# Designing an antibody Fv against phage lambda replication protein O

A glutamate stands out at this site on the N-terminal domain-containing replication protein O of bacteriophage lambda. It sits on a loop in an acidic stretch, on a surface that also offers helical arginines and leucines.

Target sequence: MDKLRILKEFERLAFGDTLETDEIRLYLLLLAYCREAKGGEITYRTVKDALGEGFSPARFKQACLRLSSNNLIKVVSPPLNRITVGDFSLVYRIFPYAKKQR

Starting Fv: VH: EVQLQESGPGLVQPSQSLSITCTVSGFSLTSFAVHWVRQSPGKGLEWLGVILKGGGTNYNAAFISRLSISKDNSKSQVFFKMNSLQTNDTAIYFCVRLRTKKSDDAYWGQGTLVTVSA VL: DVLMTQTPLSLPVSLGDQASISCRSSQTLQNHKGNNYLEWYLQKPGQSPKLLIYKASNRASGVPDRFSGSGSGTDFTLKISRVEAADLGVYYCFQTFFKPGTFGGGTKLEIK

This is the structural model for those sequences.
């Protein structure tokens, strides 16, 4: 149920104003692969198979950087500055986008 | 015509809280995000945070522990609250409708000066 | 945070001169489609900043064509082909690609 709540918050609050297609697609994929503890692991090959052959390591890195800058993910491994080729697994945490108004 | 106007206290003592109200006209808060920016002698222009059209917020990490942004869509008002002010928080505070894909312009309030003095 | 470095800090000119202002970012601001998320603002004395340029080279509404923006990636330039008195003030670059959005330190355009 945490995933559905996170998805609903993302759709209502962040979609369309802050993030581009690459960030939106990657975030949704990472949400699908995360565990109940709000963390996950996904191979870059799985990312490329899901998002298309044009989702190069450079586009992946940029999307991760932008998602991290928005506090939507935290990359546990590998360090993003060390991604140069498409043979790696991403270990990550994922976060909801919004603070609710009280 | 799009307008934003800040209303704040002017003078705040150290350790106290700052509350600023931004009143908007010419657009709906359900259609556009409102950002907060300050301008200080020490750090120039700094982006502080945003409240999105759906009500979600995002904050500059440097301010997240003491900043809260909320709104009332029906009153066309955005509320900025920052706790634990220090003298280096002395700045002009702006509410801003930044450029989006929907527009080729940005709209800033006139700004409100907040002085933090012991 | 992305560091935005503007040069020069002060730019004295005569009316009618060309002026050129540089902005450099510590990270590329260009996405895979070639869009550069860089804006230029002018703040006149006693006023709020006003948008001049967005996406590095597009003029905002009502901005005269003597203002032009160029550059990509990490290096950006604002040019004013014939400076007028109304152009005096402080120019800021602002990046919107990473959060937090960050401003340059400003370039003061002034009459010598």

Nothing here is measured at the bench: both the structures and the effect of each change are computed. Binder residues carry H: or L: for the heavy or light chain, numbered sequentially along each. Unprefixed residues, like that glutamate, Glu20, belong to the target. Each design is built on and compared with the best so far, called the reference.

## Design 1: L:p.Phe98Val

L:p.Phe98Val is predicted to diminish binding. In the starting Fv, which remains the reference, this CDR-L3 ring lies against Leu65 and Arg66. With valine, the antibody cannot be placed reliably on the target. A short, branched side chain probably fails to cover the leucine and the arginine's aliphatic stem.

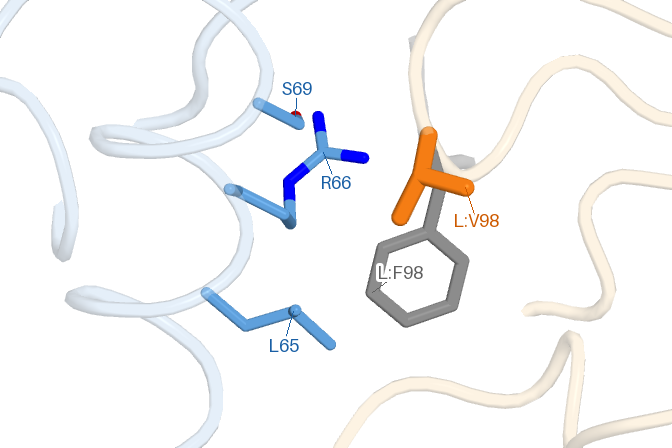
L:p.Phe98Val beside Leu65, Arg66 and Ser69, with the old side chain gray, the new one orange and target residues blue. Only one of the repeated predictions is pictured each time, with dashes for its possible hydrogen bonds; the text goes by what most predictions agree on, which may be fewer bonds.

## Design 2: H:p.Gly54Gln/H:p.Lys102Tyr/L:p.Thr28Leu/L:p.Tyr37Lys

The calculation favors these four changes together, and all enter the reference. L:Tyr37 hydrogen-bonds to Glu20 and rests against it, whereas L:Lys37 forms a salt bridge with it.

The other positions are peripheral. H:54 trades glancing contact with Arg12 and Leu13 for a brush with Phe15, H:102 begins to graze Asp17, and L:28 still skims Gln62. The antibody also shifts, taking H:Leu52 off Tyr97. Charge pairing is a plausible source of the gain, but its contribution is not isolated.

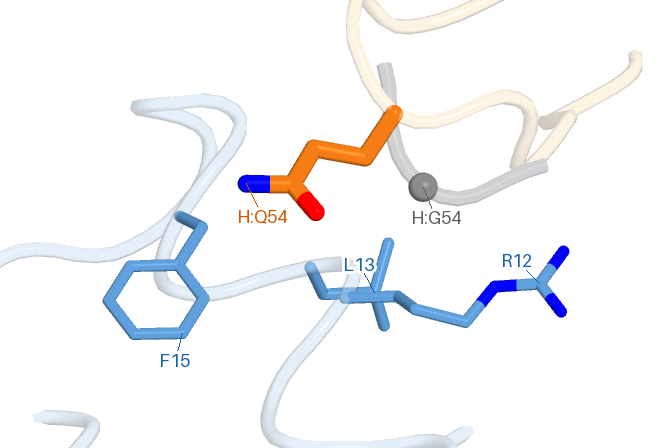
H:p.Gly54Gln with target Arg12, Leu13 and Phe15.

## Design 3: H:p.Leu52His/L:p.Gln27Trp/L:p.His32Tyr/L:p.Phe97Asp

This combination is strongly disfavored by the calculation and is dropped. In the reference, H:Leu52 rests on Leu13, L:Gln27 grazes Leu65 and L:His32 leans on Arg59. L:Phe97 covers Gln62 and Arg66, with a backbone hydrogen bond to the latter.

The variant has no trustworthy docked arrangement. Making two hydrophobic packing residues polar may be costly, but the blame cannot be assigned to any one change.

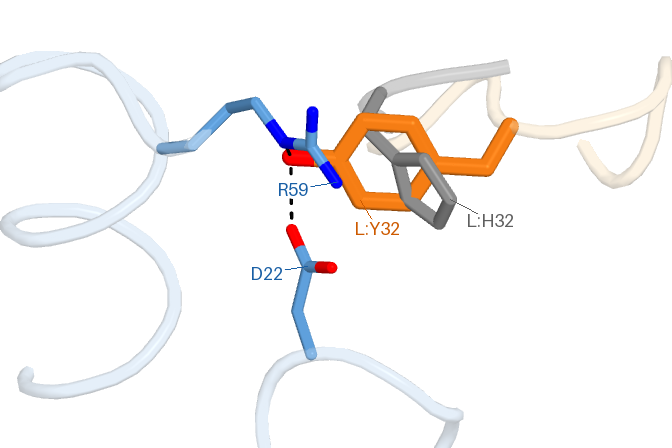
L:p.His32Tyr with target Asp22 and Arg59.

## Design 4: L:p.Asn31Trp

Predicted binding diminishes sharply with L:p.Asn31Trp, so asparagine stays. Its small amide in CDR-L1 hydrogen-bonds to Glu20, while the tryptophan variant yields no convincing complex. The indole is likely too large to offer a hydrogen bond from the same spot.

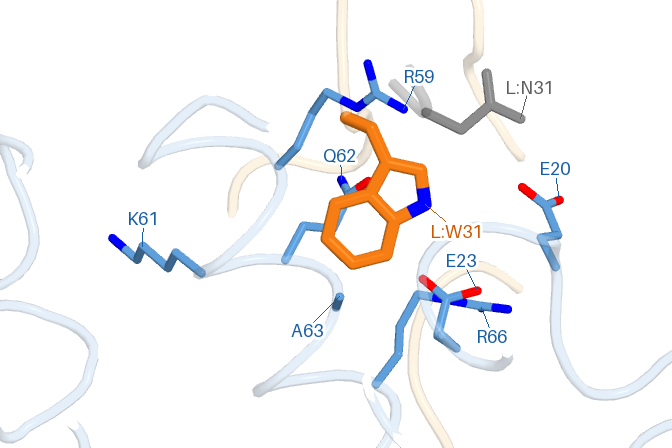
L:p.Asn31Trp laid onto the reference pose, near Glu20, Glu23, Arg59, Gln62 and Arg66.

## Design 5: L:p.Lys99Tyr

L:p.Lys99Tyr is predicted to boost binding and is carried forward. Lysine lies against Ser69 and bonds to it through the backbone. Tyrosine keeps both interactions and extends the packing to Thr18 and Asn70, which suggests that a broad ring suits this polar patch better than a flexible chain. Elsewhere, H:Leu52 returns to Tyr97 and H:Asn58 gains a hydrogen bond to the Ser69 backbone.

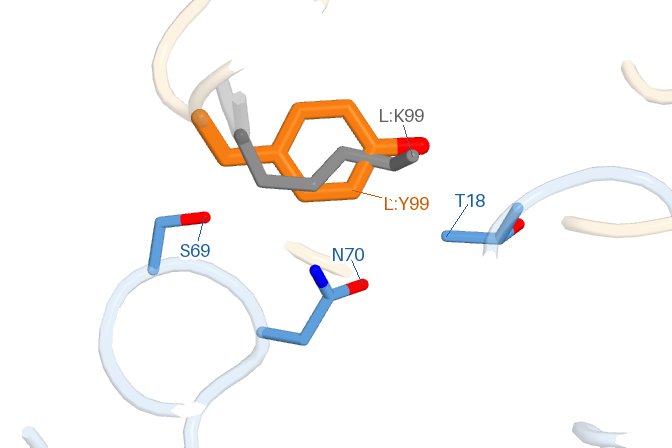
L:p.Lys99Tyr with target Thr18, Ser69 and Asn70.

## Design 6: L:p.His32Asp

The calculation heavily disfavors L:p.His32Asp, leaving the reference unchanged. Histidine hydrogen-bonds to Asp22 and sits against Arg59. Aspartate contacts Asp22 and bonds to its backbone, but brings a negative charge close to both Glu20 and Asp22. Repulsion probably outweighs the contacts gained elsewhere, by L:Leu28 and L:Phe98 with Gln62 and by L:Asn31 with Glu20.

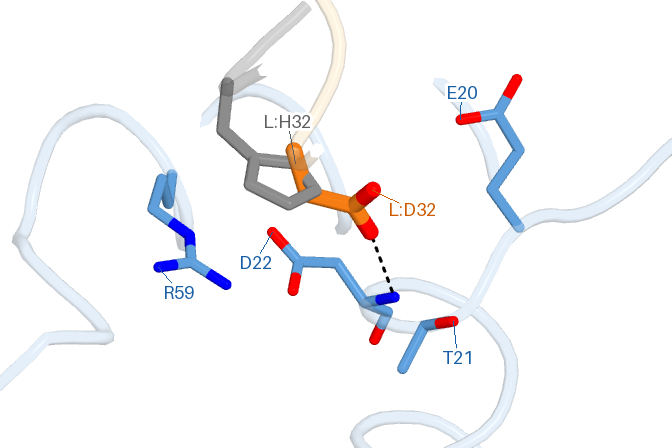
L:p.His32Asp with target Glu20, Thr21, Asp22 and Arg59.

## Design 7: H:p.Tyr102Asp

H:p.Tyr102Asp leaves predicted binding essentially level, and the reference keeps tyrosine. This CDR-H3 ring only brushes Asp17, and aspartate makes no lasting target contact, although H:Tyr59 picks up Gln101. The position seems marginal enough to tolerate very different chemistry, even a negative charge.

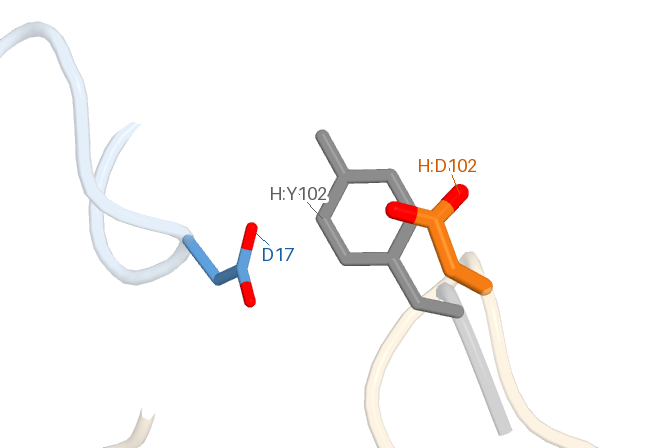
H:p.Tyr102Asp with target Asp17.

## Design 8: L:p.Asn31Ser

L:p.Asn31Ser is expected to diminish binding and is not kept. The asparagine's hydrogen bond to Glu20 gives way to faint contact with Glu20 and Gln62. Serine can donate a hydrogen bond but is apparently too short here. Together with the tryptophan result, this suggests that reach and shape matter as well as polarity.

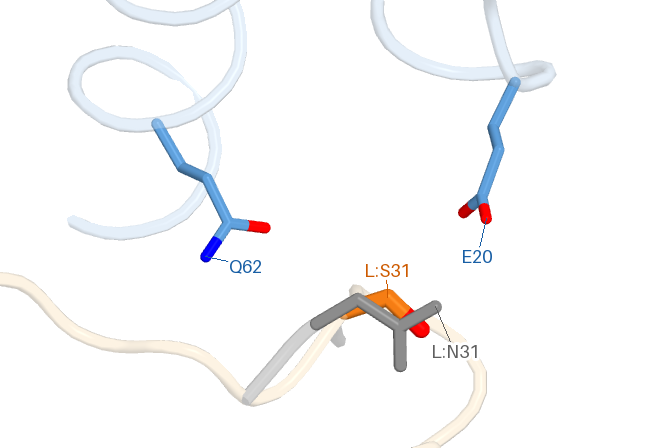
L:p.Asn31Ser with target Glu20 and Gln62.

## Design 9: H:p.Gln54Gly

H:p.Gln54Gly, a return to the starting residue, is favored by the calculation and gives the new reference. By now glutamine both packs against Arg12 and hydrogen-bonds with it, whereas glycine merely skims Arg12, Leu13 and Ala14.

The rest of CDR-H2 finds new partners. H:Leu52 moves from Tyr97 to Phe15 and H:Lys53 settles against Ala14 and Asp17, while H:Asn58 releases the Ser69 backbone. Glycine may let its neighbors seat better. Evidently a change inherited from a favored group need not be useful itself.

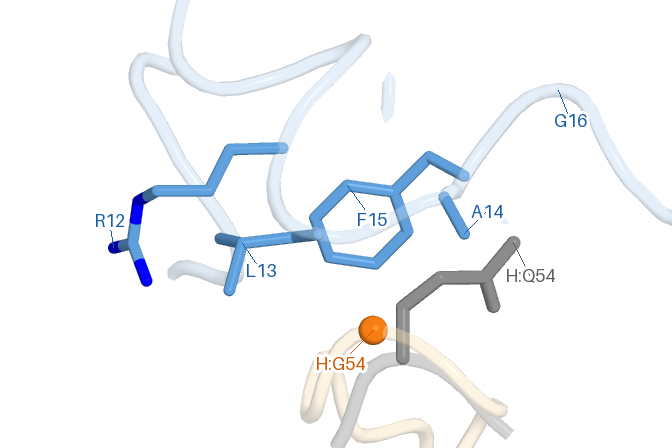
H:p.Gln54Gly beside the target stretch from Arg12 to Gly16.

## Design 10: L:p.Asn31Met

A large loss of binding is predicted for L:p.Asn31Met, and the reference stands. Asparagine now packs against Glu20 as well as bonding to it, while methionine leaves the docking uncertain. Its flexible side chain has no hydrogen-bond donor, which fits the idea that Glu20 needs a well-placed one here.

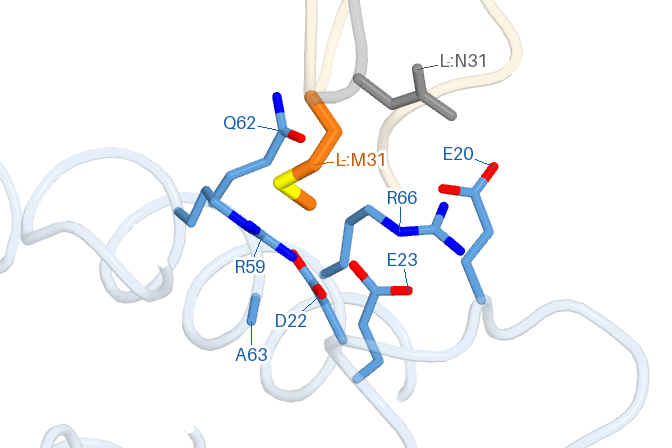
L:p.Asn31Met laid onto the reference pose, near Glu20, Asp22, Arg59, Gln62 and Arg66.

## Design 11: H:p.Gly56Pro

H:p.Gly56Pro is disfavored by the calculation, so glycine remains. Glycine lightly touches Leu13 and Phe15, and proline makes fuller contact, with Leu13 and Tyr97. However, H:Asn58 switches its hydrogen bond from Asn71 to the Ser69 backbone, and L:Asn31 loses its packing against Glu20. Proline's rigid backbone may cost more than its added surface repays.

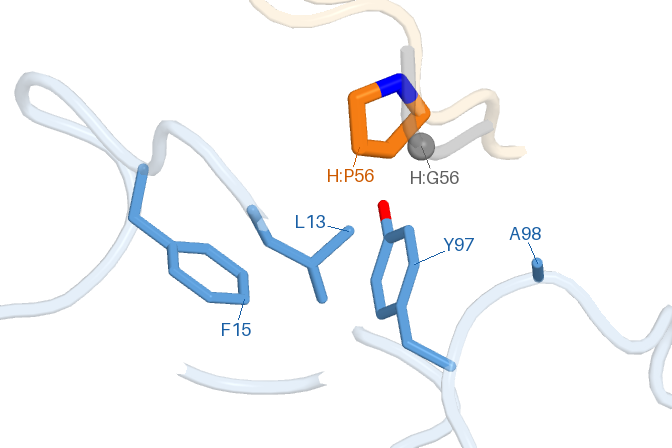
H:p.Gly56Pro with target Leu13, Phe15, Tyr97 and Ala98.

## Design 12: L:p.Tyr99Phe

Removing a hydroxyl through L:p.Tyr99Phe is predicted to diminish binding greatly, and tyrosine is retained. Both rings lie against Ser69 and Asn70 and keep the backbone bond to Ser69, so local contacts do not explain the drop.

The losses appear elsewhere: the packing of H:Lys53 against Asp17 and of L:Asn31 against Glu20, and the bond from H:Asn58 to Asn71. The hydroxyl may help position the wider interface.

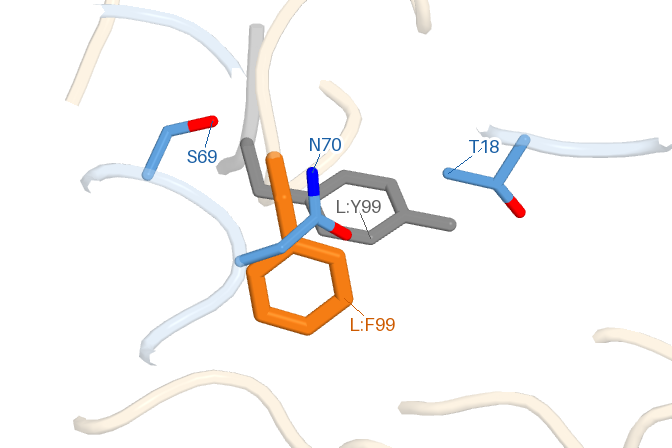
L:p.Tyr99Phe with target Thr18, Ser69 and Asn70.

## Design 13: H:p.Gly56Thr

With H:p.Gly56Thr, computed binding diminishes and the change is set aside. Threonine has no consistent target contact where glycine brushes Leu13 and Phe15. The antibody shifts, separating H:Lys53 from Asp17 and H:Tyr59 from Lys100. H:Asn58 again swaps Asn71 for the Ser69 backbone, and L:Tyr99 gains Thr18. Since proline is also disfavored, the loop probably depends on glycine's small size or backbone freedom.

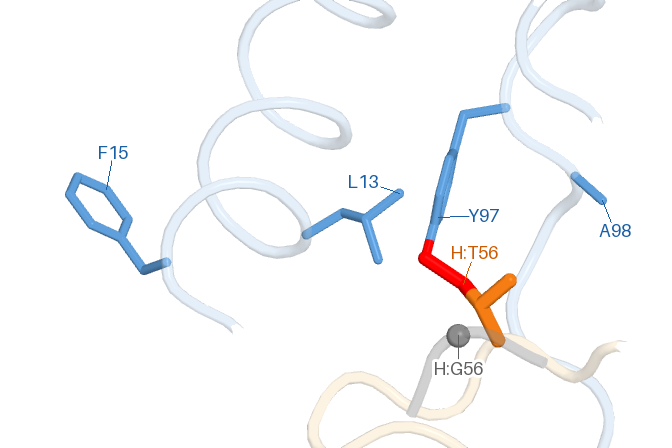
H:p.Gly56Thr with target Leu13, Phe15, Tyr97 and Ala98.

## Design 14: H:p.Asn58Gln/H:p.Tyr59Asp/L:p.Phe97Met/L:p.Tyr99Ala

The calculation strongly disfavors this set, and none of it is kept. H:Asn58 rests on Asn70 and bonds to Asn71, whereas the longer glutamine bonds to Asn70 and engages Tyr97. H:Asp59 loses the tyrosine's contact with Lys100. L:Met97 and L:Ala99 keep the partners of the rings they replace, though presumably with less surface.

As the antibody moves, H:Leu52 leaves Phe15 and H:Lys53 leaves Ala14 and Asp17, while CDR-H3 reaches Asp17 and L:Phe98 gains Ser69. The individual effects cannot be separated.

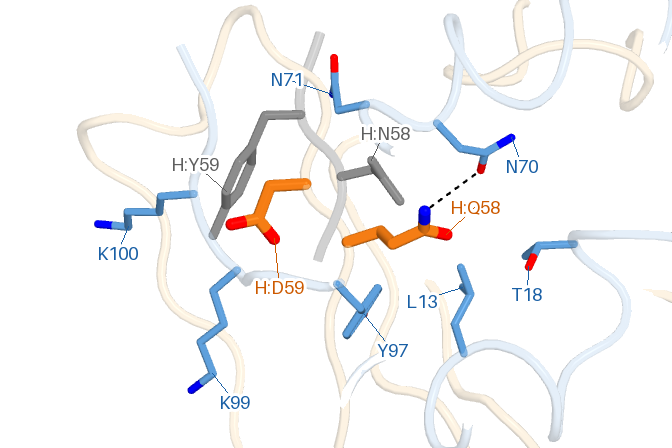
H:p.Asn58Gln/H:p.Tyr59Asp with target residues including Asn70, Asn71, Tyr97 and Lys100.

## Design 15: H:p.Gly54Phe/L:p.Leu28Ile/L:p.Phe97Leu/L:p.Tyr99His

Together these changes are predicted to diminish binding severely, so the reference holds. Beforehand, H:Gly54 and L:Leu28 touch the target only lightly, while L:Phe97 covers Gln62 and Arg66 and L:Tyr99 covers Ser69 and Asn70. Afterward, no dependable complex emerges. Earlier single changes make bulk at H:54 and the loss of L:Tyr99 reasonable suspects, though neither is isolated here.

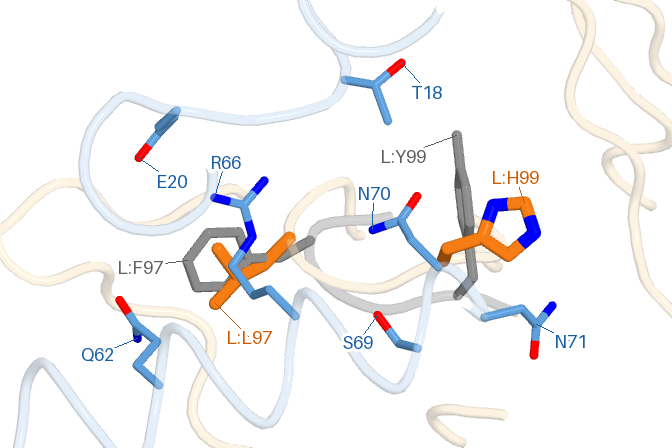
L:p.Tyr99His/L:p.Phe97Leu with target residues including Gln62, Arg66, Ser69 and Asn70.

## The resulting Fv and what the target wants

Design 9 is the best overall, with predicted binding far better than the start. It carries H:p.Lys102Tyr/L:p.Thr28Leu/L:p.Tyr37Lys/L:p.Lys99Tyr.

Final Fv: VH: EVQLQESGPGLVQPSQSLSITCTVSGFSLTSFAVHWVRQSPGKGLEWLGVILKGGGTNYNAAFISRLSISKDNSKSQVFFKMNSLQTNDTAIYFCVRLRTKYSDDAYWGQGTLVTVSA VL: DVLMTQTPLSLPVSLGDQASISCRSSQLLQNHKGNNKLEWYLQKPGQSPKLLIYKASNRASGVPDRFSGSGSGTDFTLKISRVEAADLGVYYCFQTFFYPGTFGGGTKLEIK

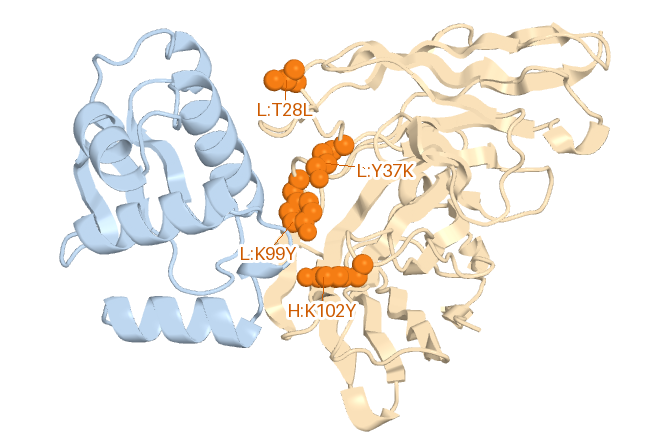
The whole final complex, with the target pale blue, the binder pale orange and side chains that differ from the start as orange spheres.

Around Glu20 and Asp22, the predictions favor well-placed hydrogen-bonding groups: asparagine at L:31 for Glu20, and histidine at L:32 for Asp22 and Arg59. Lysine at L:37 adds a salt bridge to Glu20, though its support comes only from a combined change.

Along the helix from Gln62 to Asn70, they favor an aromatic CDR-L3. L:Phe98 covers Leu65 and Arg66, and L:99 prefers tyrosine, hydroxyl included, against Ser69 and Asn70. L:Phe97 covers Gln62 and Arg66 but is never changed alone.

In CDR-H2, they favor glycine at H:54 and H:56, with H:Leu52 on Phe15, H:Lys53 paired with Asp17, H:Asn58 bonded to Asn71 and H:Tyr59 on Lys100. H:102, in CDR-H3, appears permissive.

By these predictions, avoid negative charge at L:32, a shorter or bulkier replacement for the L:31 amide, a small side chain at L:98, and side chains on those two glycines, even when they add local contact.